Substitutions in a minibinder against a DinB family protein

The target is a DinB family protein from Hyphomicrobiales.

Target sequence: MRVPTDLYEKLLFDIERLRSARSSAESKYAAFDCAVNSWHLVDWTLHLADNAAYERLSGQKRGAKRGKVTPEASFMDAQLDRLPALEVCYTLANSVKHREMRTDRMPTVSTGSTGLFSWSEPATGTGRRSITGITLLTYLEADGERHNAIDLFEAMAAQWRVFLIHEGLFEFRPEQPDD

Starting binder: HIRARTLDFDLDKGEPLNPLTLREYYEIADIFVDFARESGNPELRAFGEEQNRIYQRIRREIGDDAPPDIAEAIRLVGQVIAELMFAAAALANE

Modelled complex:
């Protein structure tokens, strides 16, 4: 990854994996990867910023000493304010990655899939049962509340794109010629 | 008359949100196997045939009554249901 746009495009790729998943395992892996990419965009955006952007985004010049708050922490706090859903992403990424970062107050976060389906049944046992509807939900669950993962990550990607463009950190690329 | 039924199913665990009997698991599996095997999509039909072979072997070995290891039976049939449900949703709307 050379620029933040590379991670943004990886996020789009993983959202497509999530949207087109054909098993609960594929769906879960794609959702986890989306969360990791969304969280990594915070670190990589600041890390790859030029010196002017770094100071604008973190409030400190690169390499300057600060006594209380690091530039990384300042930028992270600003992103969590802009994108509260990043807390879910961060927690999911850290709960799997590193047990030593756990605290007693860390929220429980998980991902999974549910299916809501419906079918018809004949009242008298004649005729066939048939499926009349199937709806999948791949979810992120935080503190007992389920969120639609596709909706969350699509909104996340849209907001990252807007932010990166606004801050001059987005690398515009030609469309693939053979779509 | 036709009655509409709705079930919410955890696809990772292969379990409904509300407990069901083994016989009810069999009824749901039958519905999804039939749906997949009768699909206009050839990939879903082929997957339905494969899952049906697995399901029928499980059902033959377990039976319709409460087997000594009912939890394992439910888990195995629940996995078949989850696989079929995901495949149906992914492929039936293509």
């Amino acid at each position: 990854m050379r620029v933040p746009t590379d991670l943004y495009e990886k996020l789009l790729f993983d959202i497509e994996r999530l949207r087109s998943a054909r098993s609960s395992a594929e769906s879960k892996y794609a959702a986890f990867d989306c969360a990791v990419n969304s969280w990594h965009l915070v670190d990589w955006t600041l890390h790859l910023a030029d010196n002017a952007a770094y100071e604008r985004l973190s409030g400190q010049k690169r390499g300057a000493k600060r006594g209380k708050v690091t530039p990384e922490a300042s930028f992270m706090d600003a992103q969590l304010d802009r994108l509260p859903a990043l807390e879910v992403c961060y927690t999911l990424a850290n709960s799997v990655k590193h047990r030593e970062m756990r605290t007693d107050r860390m929220p429980t976060v998980s991902t999974g899939s549910t299916g809501l389906f419906s079918w018809s049944e004949p009242a008298t046992g004649t005729g066939r049962r048939s499926i009349t509807g199937i709806t999948l939900l791949t979810y992120l669950e935080a503190d007992g509340e389920r969120h639609n993962a596709i909706d969350l990550f699509e909104a996340m990607a849209a907001q990252w794109r807007v932010f990166l463009i606004h801050e001059g950190l987005f690398e515009f690329r030609p469309e693939q010629p053979d779509d | 008359h036709i009655r509409a039924r709705t079930l919410d199913f955890d696809l990772d665990k292969g379990e409904p949100l509300n407990p069901l009997t083994l016989r009810e698991y069999y009824e749901i599996a039958d519905i999804f196997v039939d749906f997949a095997r009768e699909s206009g999509n050839p990939e879903l039909r082929a997957f339905g045939e494969e899952q049906n072979r697995i399901y029928q072997r499980i059902r033959r070995e377990i039976g319709d009554d409460a087997p000594p290891d009912i939890a394992e039976a439910i888990r195995l049939v629940g996995q078949v249901i989850a696989e079929l449900m995901f495949a149906a949703a992914a492929l039936a709307n293509e």

All structures and binding outcomes here are computer predictions, not measurements.

1. The T6I variant's predicted affinity stays about level with that of the starting design. Thr6, on the binder's strand, rests against target Leu116, and isoleucine does the same. The extra hydrophobicity finds no new partner, so Thr6 stays.

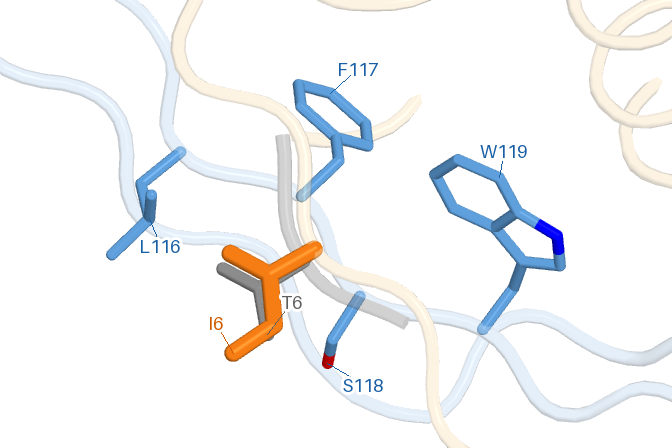
T6I near target Leu116, Phe117, Ser118 and Trp119, with the old side chain gray, the new one orange and target residues blue. Throughout, dashed lines are the polar contacts of just the one model drawn; a bond that most other predictions lack is treated as absent in the text.

2. Mutant D10P comes back with predicted affinity sharply up. Asp10, on the binder's strand, only grazes target Ser113, Thr114, Tyr139 and Arg146, and proline sits just as lightly against Thr111, Gly112 and Tyr139. The larger change is in the pose, as the strand pairing slips by two residues. Binder His1 now makes its backbone hydrogen bond with target Glu121 instead of Ala123, and binder Arg3 moves from target Glu121 to Trp119, taking over from binder Arg5. Proline restricts the backbone and has no amide hydrogen to donate, so it may favor this register over the old one. D10P is carried forward.

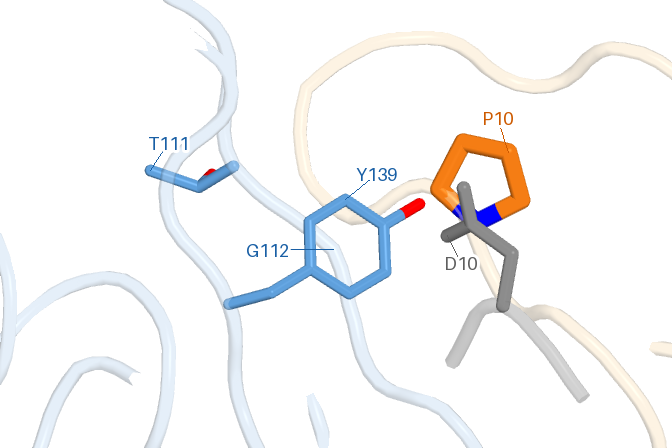
D10P with target Thr111, Gly112 and Tyr139, the old binder superimposed on the new pose.

3. For this binder, F32W is predicted to be binding-neutral. Phe32, in the binder's first helix, meets a hydrophobic patch formed by target Phe117, Ile131 and Ile134. Tryptophan touches the same residues, so the patch seems to accept a larger ring without rewarding it. Phe32 stays.

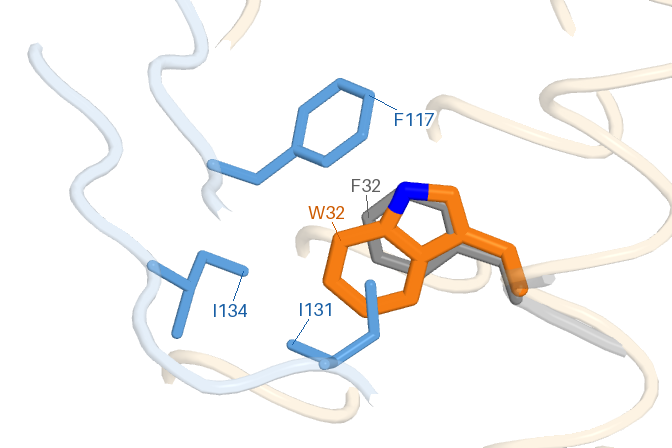
F32W beside target Phe117, Ile131 and Ile134.

4. The I28M variant's computed affinity sinks below that of the best design so far. Both side chains reach from the first helix to target Phe117. Elsewhere, binder Glu38 and Met85 lose their packing against target Arg128 and Ile134, respectively, while binder His1 and Ala89 gain contacts. Flexible methionine may brace this spot less well than branched isoleucine, though the contacts do not settle the cause. Ile28 is kept.

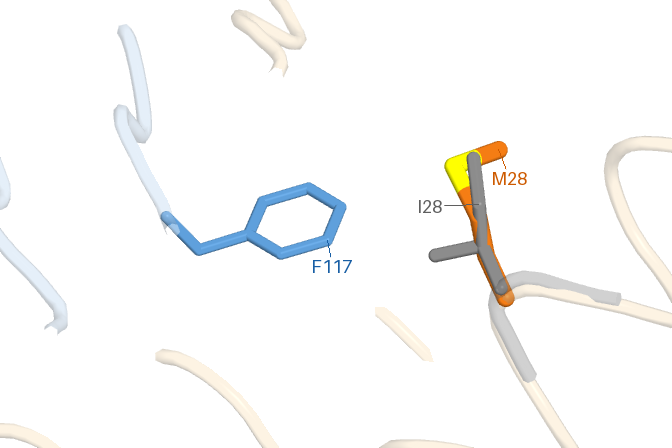
I28M beside target Phe117.

5. Mutant E38L reads as flat in predicted affinity. Glu38, in the binder's first helix, lies against target Arg128 and forms a salt bridge with it. Leucine keeps the packing but gives up the charge pair, which suggests that this bridge adds little. The substitution is not kept.

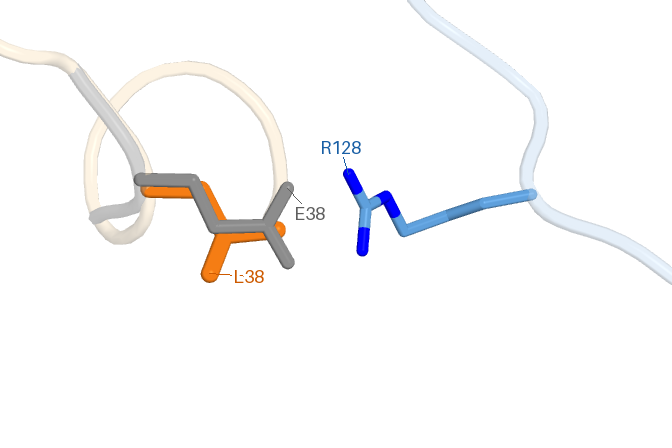
E38L beside target Arg128.

6. For this binder, F9V is expected to hinder binding. Either residue at this strand position makes a backbone hydrogen bond with target Ser113, but with valine, binder Leu7 and Met85 both lose contact with target Phe117. Valine generally suits a strand, so the likelier problem is its size: the phenyl ring may hold nearby binder side chains against the target. Phe9 stays.

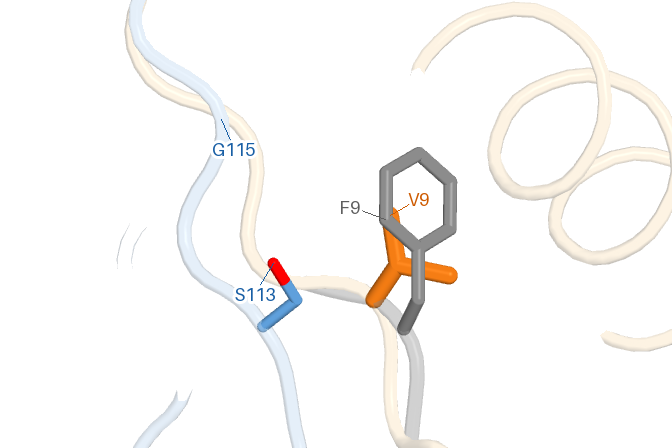
F9V near target Ser113 and Gly115.

7. The T6S variant's modelled affinity holds level with the best design so far. In the shifted pose, binder Thr6 only brushes target Thr114, Gly115 and Leu116, as does serine. The methyl group apparently does little at the interface, and the design is left as it is.

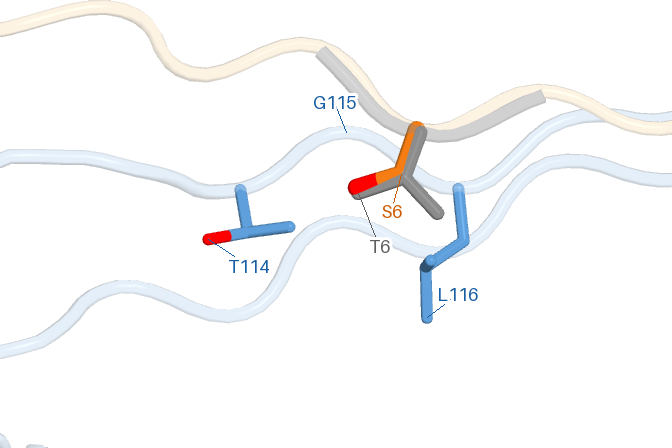
T6S near target Thr114, Gly115 and Leu116.

8. Mutant A87L registers a rise in predicted affinity. Ala87, in the binder's third helix, meets target Arg22 through a backbone hydrogen bond. Leucine instead packs against that loop residue, while binder Leu91 loses its contact there and binder Asp12 gains one with target Thr111. Arginine has a long aliphatic stem beneath its charge, and a leucine at this position may cover it well. A87L joins D10P in the best design so far.

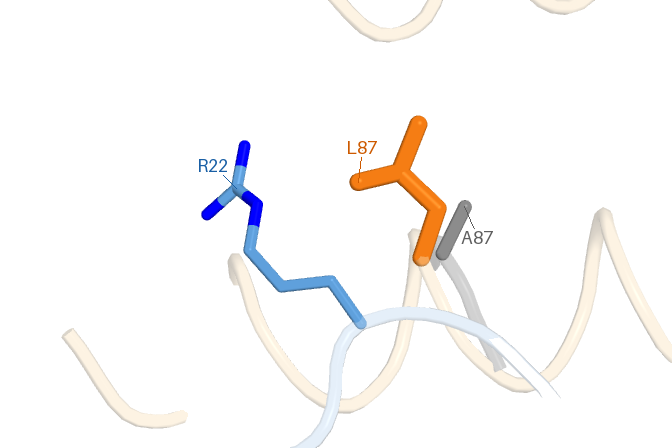
A87L beside target Arg22.

9. For this binder, L11Q is computed to be neutral. Leu11, in the loop after the binder's strand, nestles among target Ser24, Ser27, Lys28, Thr111 and Gly112. Glutamine keeps the backbone hydrogen bond to Thr111 and trades some packing for hydrogen bonds to Thr111 and the Ser24 backbone. Binder Asp12 also gains a salt bridge with target Lys28. The polar gains may simply offset the lost packing and the cost of shedding water. Leu11 remains.

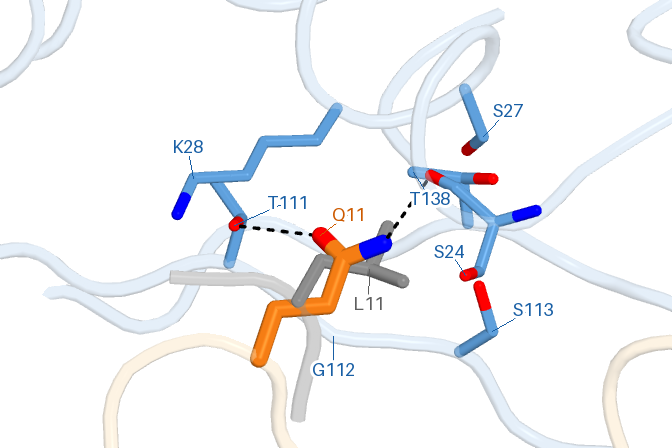
L11Q among target Ser24, Ser27, Lys28, Thr111 and Gly112.

10. The A89V variant's affinity is expected to roughly match the best design so far. Ala89, in the binder's third helix, hardly reaches target Ile134 and Leu136. Valine packs against both, but binder Met85 loses contact with target Gly115, possibly cancelling the benefit. Ala89 is retained.

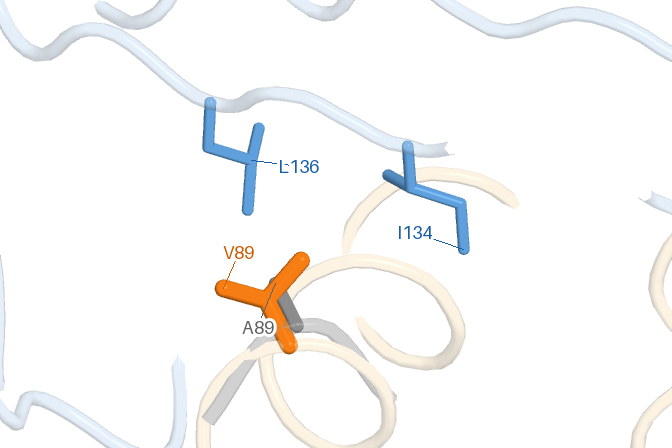
A89V beside target Ile134 and Leu136.

11. Mutant L11A comes out flat in computed affinity. Alanine still touches target Lys28 and Thr111 and keeps the backbone hydrogen bond, but gives up target Ser24, Ser27 and Gly112. Binder Arg3 and Asp12 lose contacts too. That all this costs so little suggests the backbone matters more than the side chain at position 11. The substitution is not carried forward.

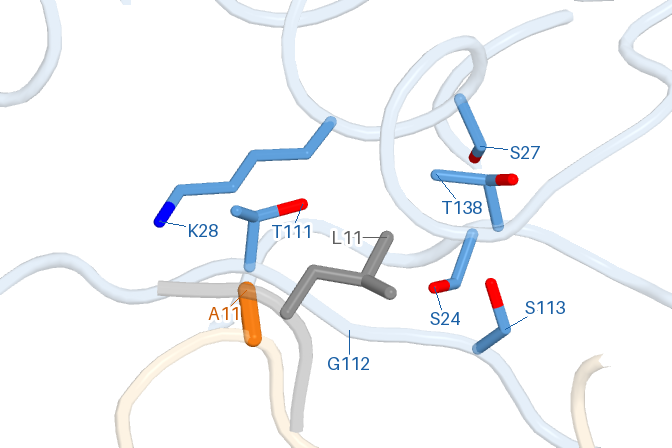
L11A among target Ser24, Ser27, Lys28, Thr111 and Gly112.

12. For this binder, I2L makes little difference to predicted binding. Ile2, near the start of the binder's strand, leans on target Ser120, whereas leucine leans on target Thr132. This looks like an even exchange of small contacts, and Ile2 stays.

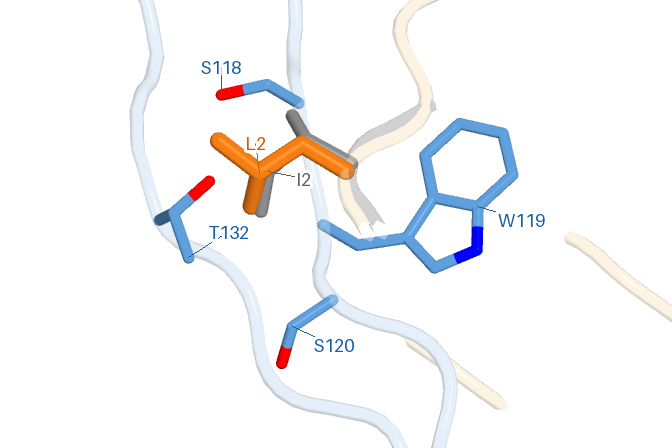
I2L near target Ser118, Trp119, Ser120 and Thr132.

13. The E94D variant's predicted affinity remains on a par with the best design so far. Glu94, the binder's last residue, forms a salt bridge with target Arg22, which the shorter aspartate scarcely reaches. Charge pairs at a chain end are often mobile and well solvated, which could explain why this one seems dispensable. Glu94 is kept.

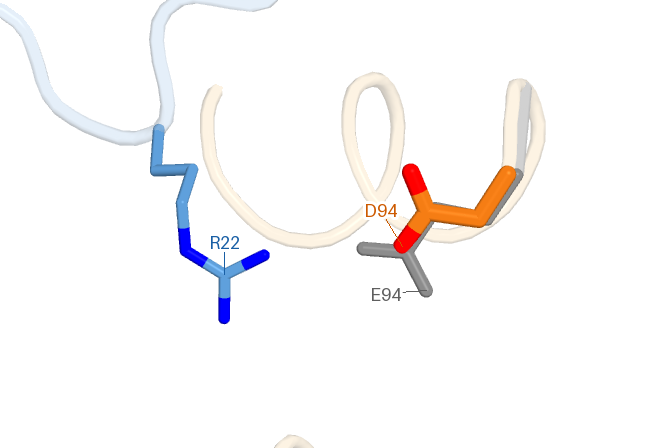
E94D near target Arg22.

14. Mutant F35Y shows essentially no shift in modelled affinity. Phe35, in the binder's first helix, sits against target Ile131, and tyrosine preserves that contact. The added hydroxyl finds no hydrogen-bond partner on the target, so the ring presumably does the work in both. Phe35 stays.

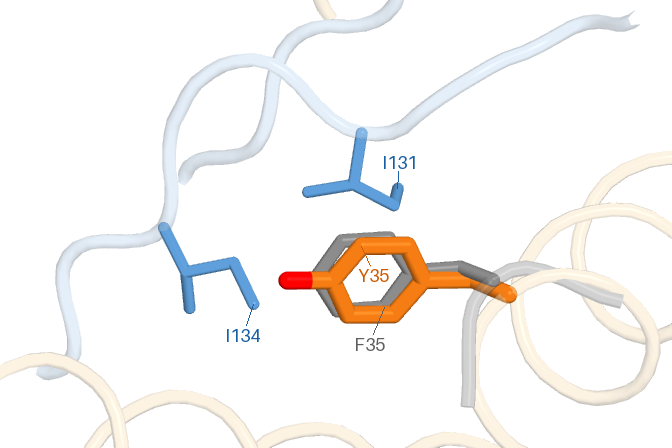
F35Y near target Ile131 and Ile134.

15. For this binder, L11F is predicted to leave binding about the same. Phenylalanine keeps leucine's contacts and extends to target Ser113 and Thr138. Next door, binder Asp12 gains a salt bridge with target Lys28 but lets go of target Ser110 and Thr111. As with glutamine and alanine, the contacts rearrange without an evident net gain, and Leu11 stays.

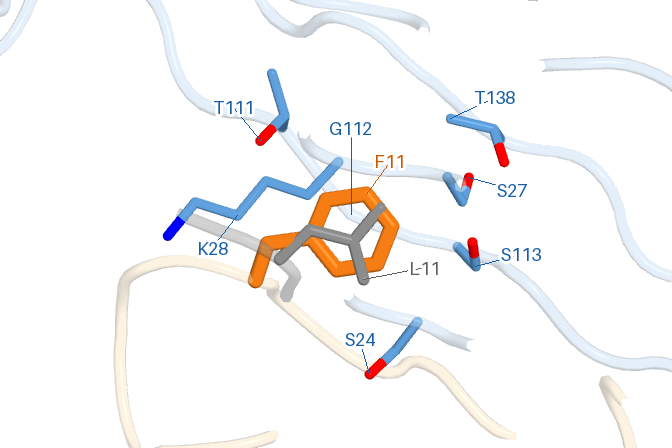
L11F among target Ser24, Ser27, Lys28, Thr111, Gly112, Ser113 and Thr138.

The best design overall is D10P/A87L, which is predicted to bind far better than the starting binder and has a confidently modelled interface.

Final sequence: HIRARTLDFPLDKGEPLNPLTLREYYEIADIFVDFARESGNPELRAFGEEQNRIYQRIRREIGDDAPPDIAEAIRLVGQVIAELMFLAAALANE

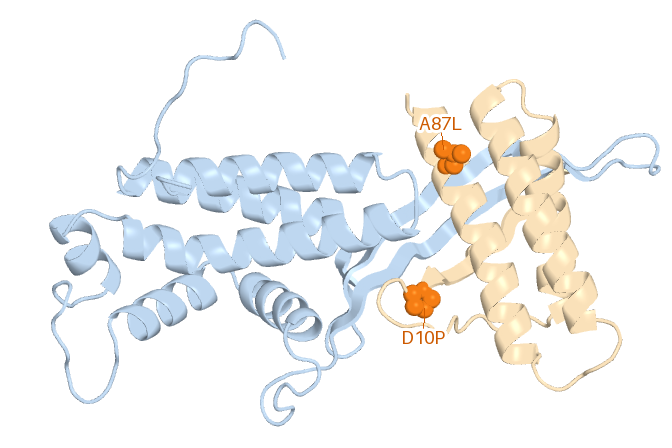
The whole final complex, with the target pale blue, the binder pale orange and binder Pro10 and Leu87 as orange spheres.

Against this target, the predictions favor a binder strand that pairs backbone to backbone with the target strand from Thr111 to Glu121, in the register seen with proline at binder position 10. Beside it, they favor hydrophobic cover for target Phe117, Trp119, Ile131, Ile134 and Leu136, supplied by binder Leu7, Ile28, Ile31, Phe32, Phe35, Met85 and Phe86. Of these, only positions 28, 32 and 35 are varied here: isoleucine is preferred at 28, and either aromatic tried serves at 32 and 35. Binder position 9 does better with phenylalanine, and position 87 with a leucine that can lie against target Arg22.

The substitutions to avoid are F9V and I28M, which both lower predicted binding and are accompanied by lost packing at other binder positions. Binder position 11 accepts small, polar and aromatic side chains, and positions 2, 6 and 89 tolerate the modest changes tried. The salt bridges from binder Glu38 and Glu94 each appear dispensable on their own. Overall, the predictions favor a well-registered strand and well-supported hydrophobic packing, and they give little reward for extra contacts alone.